Antibody Fv design against a VRR-NUC domain-containing protein

The target was a VRR-NUC domain-containing protein, or possibly one domain of it. Its site comprised a helix and the neighboring strand and loops. All outcomes here were predicted from models of the target–binder complex, not measured.

Target sequence: MLEKMIEQKLGEAVKAKRGMCLKQTGIKGIPDRMVLLHDGKIGFVEVKQKGKKPRVLQVFRMKQLELLGFKCFVLDDVEQIGGIIDAIQSS

Starting Fv: VH: QVQLVQSGAEVKKPGASVKVSCKVSGYTFTDLWFHWVRQAPGKGLEWMGGFLPEEKEAIYAQKFQGRVTMTEDTSTDTAYMELSSLRSEDTAVYYCATFTDPGGSGLYLDPWGRGTLVTVSS VL: QSALTQPPSASGSPGQSVTISCTGTSSDIGLGYYVSWYQQHPGKAPKLMIYEVSKRPSGVPDRFSGSKSGNTASLTVSGLQAEDEADYYCSSGASGAAVGVFGTGTKVTVL

Predicted complex (target, then binder):
């Protein structure tokens, strides 16, 4: 499944939970999406084509966010989407 | 093959600073992500932080925030870790370690330097 | 700073198998994050034995194997040999890992 299709499915699932899924730019290697859920819950999602891994800069950016206390995820399969949303909501 | 050659052992007094070097050979310096890990005598491995030459940025473990600075010199293919305000508890072997970016994984440390013993004693 | 929990020691006779556990949280191990294992002989630098949960670098014998279930990763050393006596550390190397964290370490003794 193409990365763009997985990203679209993430956006649909977040919207179904009445959240916002924001595309991120402005700093090289930042995770593609910031997911905002009710009760002020925030998570960051790097979307990849199935079986692809993030580049070292992307991992570095995720580590920066995690040291700040945010959860980060690598999404390469639409079946992960539910678990990722649940993990963000329970954070 | 990627090799990491660390500077020699050091003896320091409490309150001093130490700067450990890690010279890279056999790979493009700017494609690596350096990590610094220490091990006190008889103790486990403790991650201190990492430096990414590509962006000239460091990240530090919270325990060391404010005492550690990680830098580089690309003209000599060398990474540096400086630890200030040394205490006897900082006596340890200090390792540099990296991984190559063969697909951007960033998921493990290989290779490791041989370690630099820093002894802090009065 | 959190640590991954390992048993402090494990032992086996030559030819037997030893399994070392590494227990974390869903933020460290459970959500598809990768785990690596390092072997350290006395006075030596750590050596990578397993990466991405179960993969071996070139030169590591196939008697070393790794697995993960839930929030626990495991390293199994089968066909135990005298040279396998060392300290073993797990680490979370996954993207999305909470921090660069090593396990508490396990001393393996060959009897």
């Amino acid at each position: 499944m193409l990365e763009k299709m997985i990203e679209q499915k993430l956006g649909e699932a977040v919207k179904a939970k009445r959240g916002m899924c924001l595309k991120q730019t402005g700093i090289k290697g930042i995770p593609d999406r910031m997911v905002l859920l009710h009760d002020g819950k925030i998570g960051f999602v790097e979307v990849k084509q199935k079986g692809k891994k993030p580049r070292v800069l992307q991992v570095f950016r995720m580590k920066q966010l995690e040291l700040l206390g945010f959860k980060c995820f690598v999404l390469d399969d639409v079946e992960q989407i539910g678990g990722i949303i649940d993990a963000i909501q329970s954070s | 093959q990627v090799q990491l050659v660390q500077s020699g052992a050091e003896v320091k007094k409490p309150g001093a600073s130490v700067k450990v070097s890690c010279k890279v050979s056999g790979y493009t310096f700017t494609d690596l992500w350096f990590h610094w890990v220490r091990q006190a005598p008889g103790k486990g491995l403790e991650w201190m932080g990492g430096f990414l030459p590509e962006e000239k940025e460091a990240i530090y473990a919270q325990k060391f925030q404010g005492r550690v600075t990680m830098t580089e010199d690309t003209s000599t293919d060398t990474a540096y870790m400086e630890l200030s305000s040394l205490r006897s508890e900082d006596t340890a072997v200090y390792y540099c370690a990296t991984f190559t970016d063969p697909g951007g994984s960033g998921l493990y440390l290989d290779p490791w330097g041989r370690g630099t013993l820093v002894t802090v004693s009065s | 700073q959190s640590a991954l929990t390992q048993p402090p020691s494990a032992s086996g006779s030559p030819g037997q198998s030893v399994t070392i556990s590494c227990t974390g949280t869903s933020s460290d191990i459970g959500l598809g994050y990768y785990v690596s294992w390092y072997q350290q002989h006395p006075g030596k630098a750590p050596k990578l034995m397993i990466y991405e949960v179960s993969k071996r670098p070139s030169g590591v014998p196939d008697r070393f194997s790794g697995s993960k279930s839930g929030n626990t990763a495991s390293l199994t050393v089968s066909g135990l040999q005298a040279e396998d006596e060392a300290d073993y550390y797990c680490s979370s190397g996954a993207s999305g890992a909470a921090v660069g964290v090593f396990g508490t370490g396990t001393k393996v003794t060959v009897l």

Binder residues are labeled HC (heavy chain) or LC (light chain), and unlabeled residues belong to the target. Numbering is sequential along each chain. Each design was built on, and compared with, the best so far, called the reference.

1. The first design changed HC L to I at position 52, HC A to G at 58 and LC G to E at 100. Computed binding went down. In CDR-H2, HC I52 kept the leucine's contacts with L57 and F60 and added V56. The other two positions only grazed F60 and K63, before and after, so the contacts did not explain the drop.

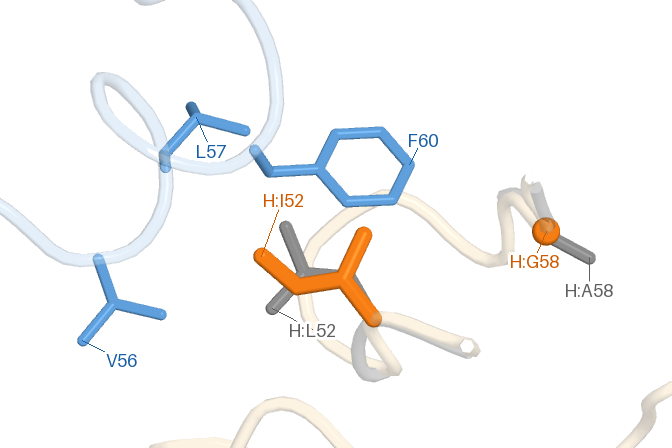
HC L to I at 52 and A to G at 58 beside V56, L57 and F60, with old side chains gray, new ones orange and target residues blue. The close-ups each come from a single predicted structure, whose polar contacts are dashed; only those that persist from model to model count as bonds in the text.

2. HC I to F at position 59, with LC S to G at 27 and G to S at 96, ranked far lower and gave no reliable model of the complex. HC I59 had rested against F60, K63, Q64 and L67. A rigid ring may have fitted poorly there, though the missing pose left this uncertain.

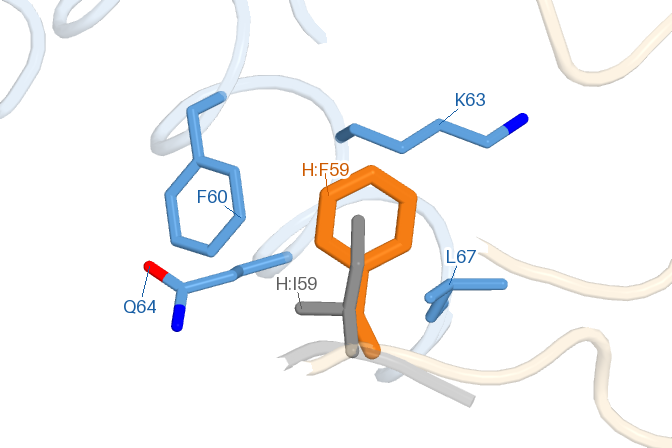
HC I to F at 59, with F60, K63, Q64 and L67.

3. With HC L to T at position 52 and G to I at 103, predicted affinity was much lower. The shorter, more polar HC T52 held F60 but lost L57, probably covering less hydrophobic surface. In CDR-H3, position 103 lost its faint contact with K53.

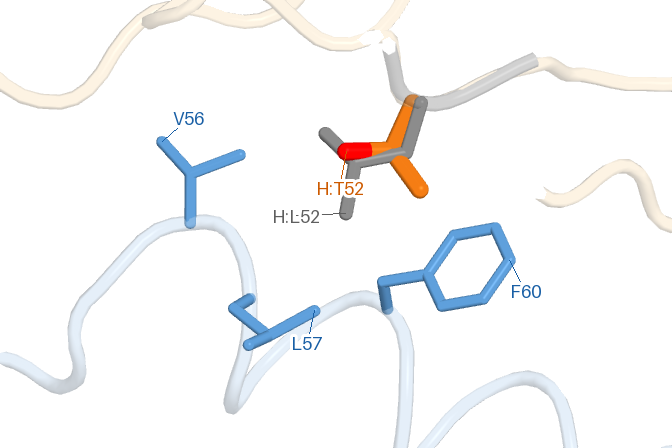
HC L to T at 52, with V56, L57 and F60.

4. LC Y to K at position 33, A to T at 94 and G to T at 100 were together predicted to improve binding. In CDR-L1, LC Y33 had made no lasting contact, whereas LC K33 formed a salt bridge with D76. In CDR-L3, LC T100 packed against and hydrogen-bonded to K63, which glycine had only brushed, and LC T94 came just within reach of E66. LC Y34 also gained V74. The new polar pairings plausibly helped, though none was tested alone. This design became the reference.

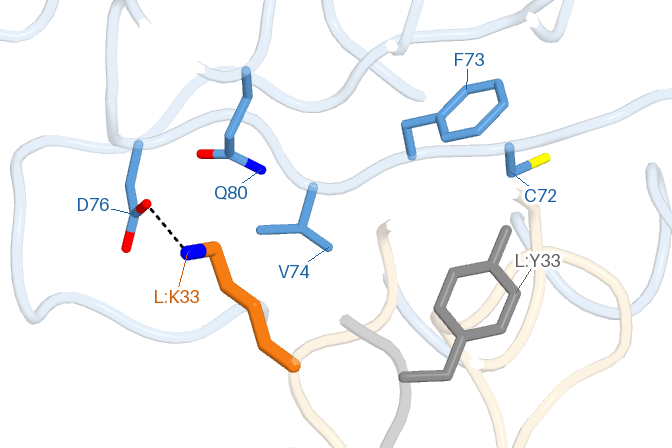
LC Y to K at 33, with C72, F73, V74, D76 and Q80.

5. Changing HC L to M at position 107 and LC S to Y at 95 scored below the reference. LC S95 had hydrogen-bonded to E66 and the C72 backbone while touching K71. The tyrosine lay against K53 and P54 instead, suggesting that it was too large for the serine's niche. HC M107 kept V59 and traded P54 for V56.

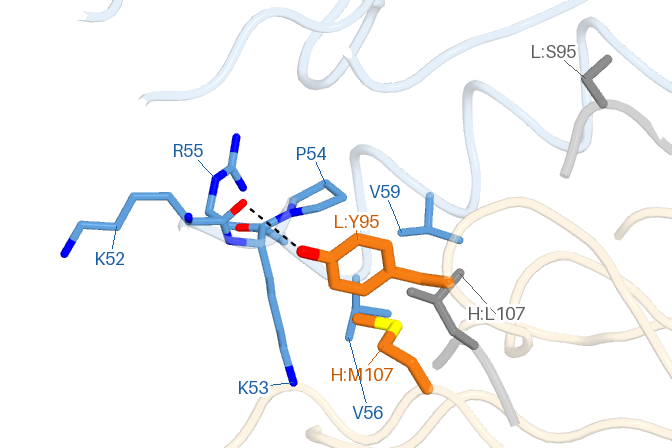
LC S to Y at 95 and HC L to M at 107 near K53, P54, V56 and V59, with the old binder overlaid on the new pose.

6. HC W to D at position 33, plus LC S to R at 27 and K to R at 55, was predicted to impair binding severely. No trustworthy pose emerged. In CDR-H1, HC W33 had covered V56, V59, F60 and K63, a largely nonpolar patch that a small charged side chain would be expected to suit badly.

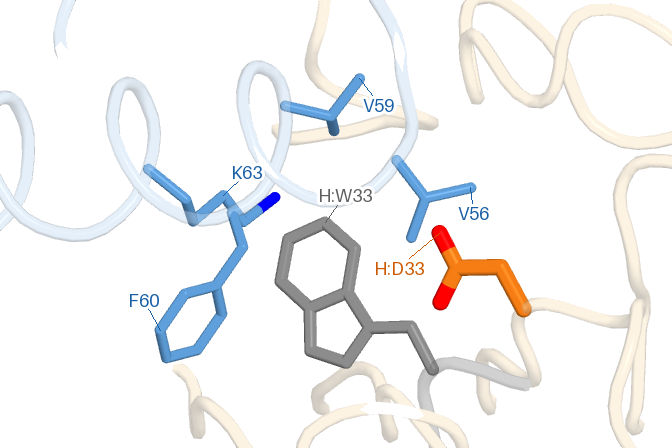
HC W to D at 33, with V56, V59, F60 and K63.

7. The next design carried LC K to Q at position 33, A to L at 98 and T to V at 100. It ranked far lower, again without a dependable pose. Glutamine lacked the charge that had paired with D76, and valine lacked threonine's hydroxyl for bonding to K63. Either loss could have mattered. LC A98 had made no regular contact.

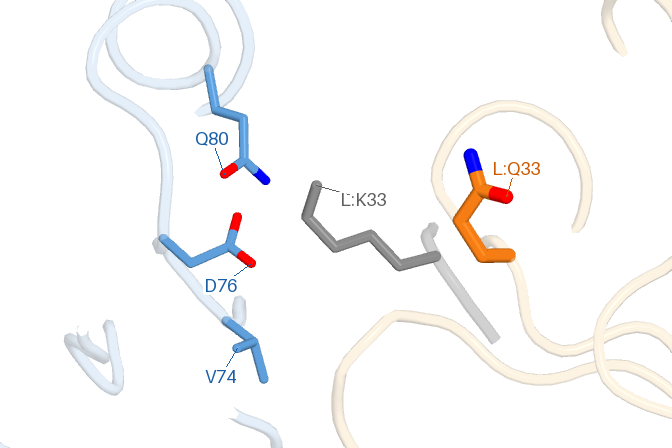
LC K to Q at 33, with V74, D76 and Q80.

8. After HC E to D at position 55, LC S to R at 27 and LC K to R at 33, computed binding went down sharply. The salt bridges from HC 55 to R61 and LC 33 to D76 both survived. However, LC R27 replaced a hydrogen bond to K71 with a nearby positive charge, and LC S95 lost a bond to E66. Repulsion was a plausible contributor.

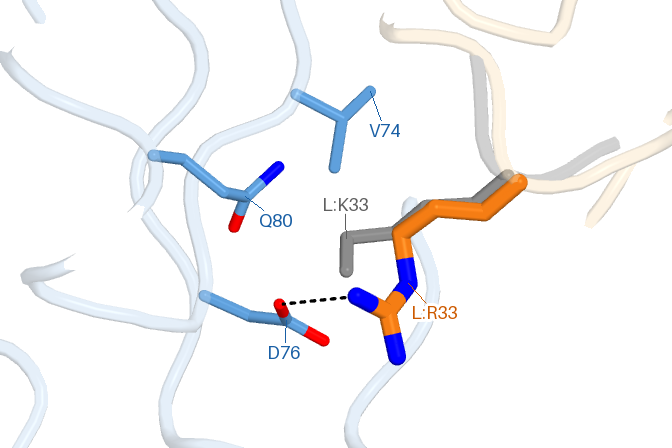
LC K to R at 33, with V74, D76 and Q80.

9. LC S to Q at position 27, E to W at 52 and S to Y at 95 scored far below the reference. LC Q27 and LC W52 still touched K71 and K53, respectively, but without the former hydrogen bond and salt bridge. LC Y95 gave up E66 and C72 for V74. Packing apparently could not replace these polar links.

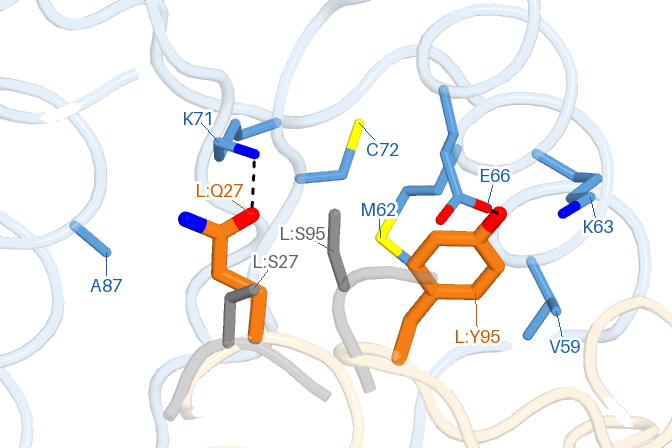
LC S to Y at 95 and S to Q at 27 near V59, E66, K71 and C72, with the old binder overlaid on the new pose.

10. Predicted affinity was much lower with HC L to I at position 109, LC K to Y at 33 and LC A to S at 97. The restored tyrosine only skimmed V74 and D76, forfeiting the salt bridge. LC S97 gained a hydrogen bond to E66, but LC S95 lost one. HC 109 stayed off the interface, so the light-chain changes seemed the likelier cause.

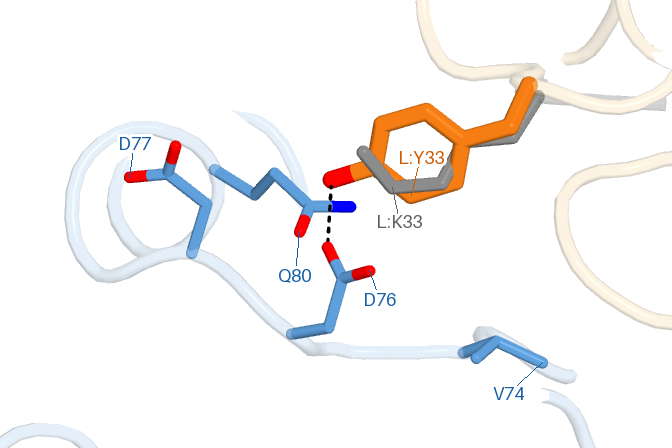
LC K to Y at 33, with V74, D76, D77 and Q80.

11. HC W to L at position 33 and I to Y at 59 ranked lower. HC L33 retained V56, V59 and F60 but lost K63, while HC Y59 lost Q64. Reduced coverage of the helix may have outweighed gains that included a salt bridge from HC D101 to K53.

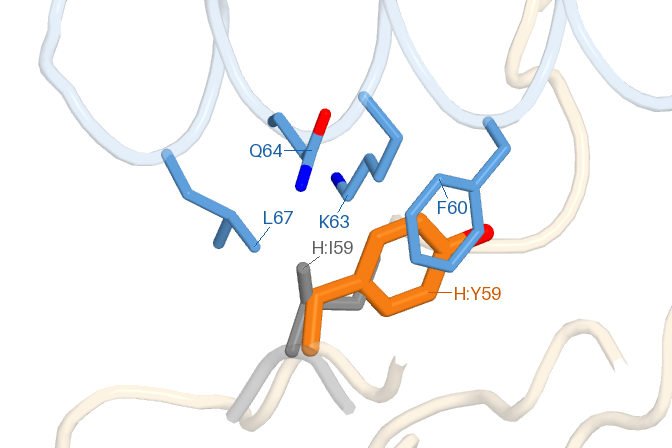
HC I to Y at 59, with F60, K63, Q64 and L67.

12. HC E to T at position 57, HC S to L at 105 and LC S to M at 27 were predicted to impair binding. HC T57 kept F60 but lost the glutamate's salt bridge to R61 and hydrogen bond to Q64. HC L105 left P54 and hardly met K53. LC M27 added F73 but no longer hydrogen-bonded to K71. Lost polar pairings again offered a likely explanation.

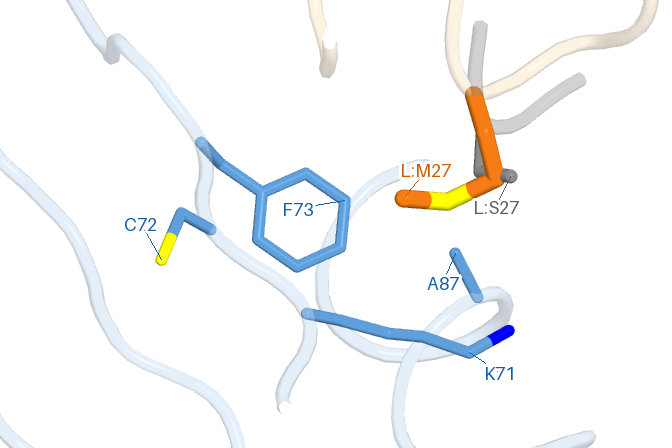
LC S to M at 27, with K71, C72, F73 and A87.

13. With HC I to V at position 59 and LC V to P at 99, computed binding went up. The smaller HC V59 kept F60, Q64 and L67 while releasing K63. LC 99 made no persistent contact before or after, yet nearby LC G96 gained backbone hydrogen bonds to E66 and C72, and LC A97 met V59. Proline may have favored this CDR-L3 shape, although the two substitutions were not separated. Both were carried into the new reference.

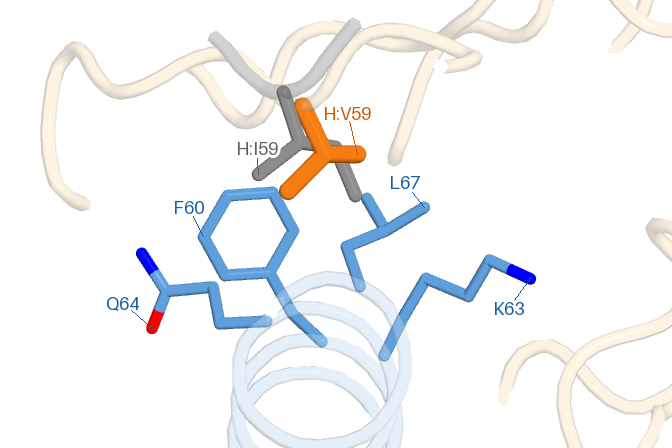
HC I to V at 59, with F60, K63, Q64 and L67.

14. LC Y to G at position 34, G to Y at 96 and T to I at 100 ranked far lower. LC G34 lost V74, LC Y96 lost both backbone hydrogen bonds, and LC I100 no longer bonded to K63. Bulk at LC 96 probably kept the loop from lying close to the target.

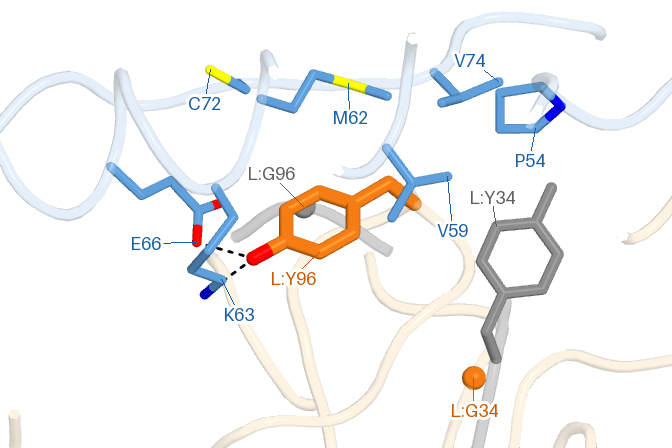
LC G to Y at 96 and Y to G at 34, with residues including E66, C72 and V74.

15. For HC V to L at position 59 with LC G to R at 96, predicted affinity was far lower. HC L59 added K63, but HC E57 lost its bond to Q64. LC R96 exchanged the backbone bonds to E66 and C72 for a position beside K71, where like charges probably repelled.

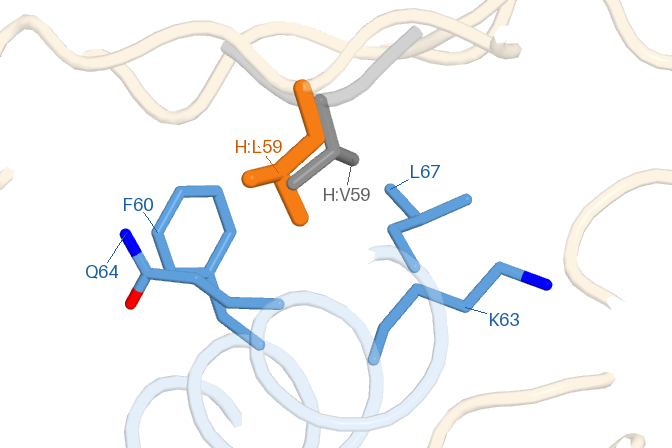
HC V to L at 59, with F60, K63, Q64 and L67.

16. HC F to S at position 99 and LC G to S at 96 scored about level with the reference, which was kept. HC S99 lost most of the ring's contact with V56. LC S96 lost the bond to C72 but touched M62 and hydrogen-bonded to E66. Both substitutions may have been tolerated, or their effects may have canceled.

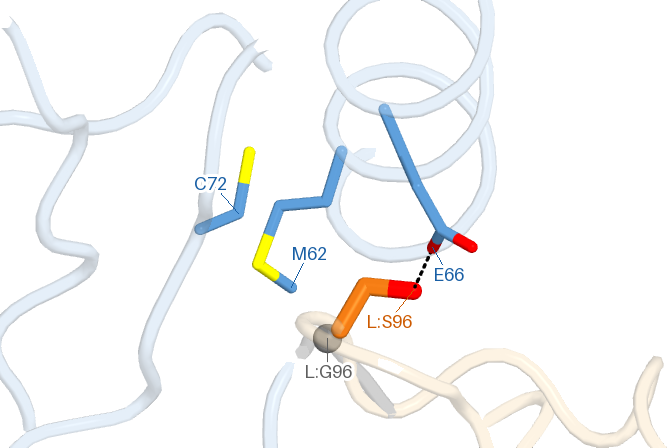
LC G to S at 96, with M62, E66 and C72.

17. HC E to Y at position 55, HC V to L at 59 and LC S to L at 95 scored far below the reference. HC Y55 kept L57 but lost salt bridges to K28 and R61. HC L59 again reached K63 while the HC E57 bond to Q64 disappeared. LC L95 touched V59 instead of bonding to E66 and C72. Polar anchors were thus lost on both chains, a likely reason for the fall.

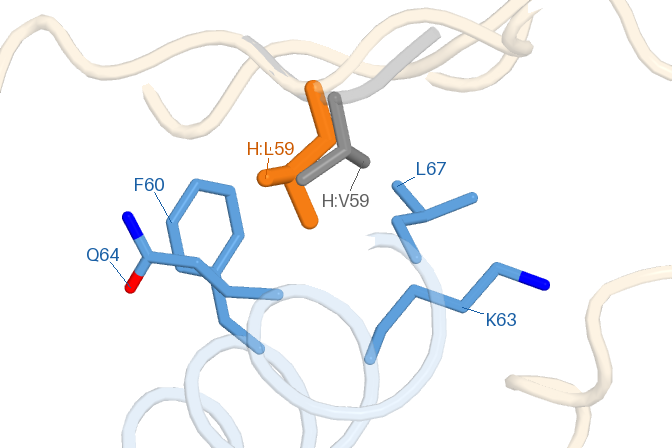
HC V to L at 59 beside F60, K63, Q64 and L67.

Design 13 was the best overall, with a confidently modeled interface and predicted affinity far higher than at the start. It carried HC V59 and LC K33, T94, P99 and T100.

Final Fv: VH: QVQLVQSGAEVKKPGASVKVSCKVSGYTFTDLWFHWVRQAPGKGLEWMGGFLPEEKEAVYAQKFQGRVTMTEDTSTDTAYMELSSLRSEDTAVYYCATFTDPGGSGLYLDPWGRGTLVTVSS VL: QSALTQPPSASGSPGQSVTISCTGTSSDIGLGKYVSWYQQHPGKAPKLMIYEVSKRPSGVPDRFSGSKSGNTASLTVSGLQAEDEADYYCSSGTSGAAPTVFGTGTKVTVL

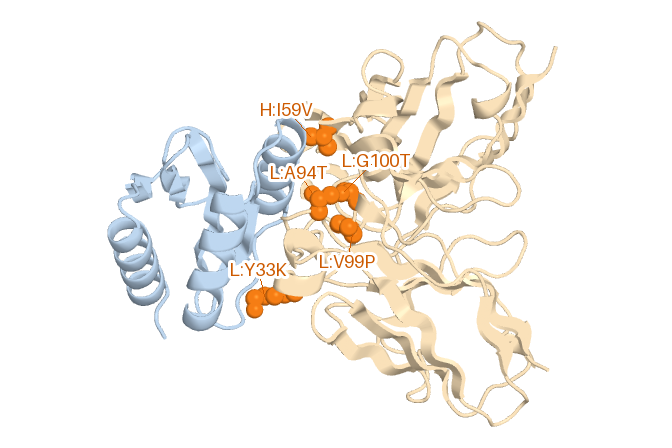
The final complex, target pale blue and binder pale orange, with side chains that differ from the start as orange spheres.

The predictions favored a hydrophobic center ringed by matched polar groups, though substitutions always came in groups, so individual preferences remained inferences. On the helix around V56 and F60, they favored a broad aromatic at HC 33, leucine at HC 52 and a compact, beta-branched residue at HC 59. Around it, they favored glutamates at HC 55, HC 57 and LC 52 facing K28, R61 and K53, and lysine at LC 33 facing D76. Small hydroxyl side chains suited LC 27, 94, 95 and 100, bonding to K71, E66, C72 and K63, with glycine or serine at LC 96 and proline at LC 99. The models argued against bulk at LC 95 or 96, rings or leucine at HC 59, arginine near K71, and trading salt bridges or hydrogen bonds for packing alone.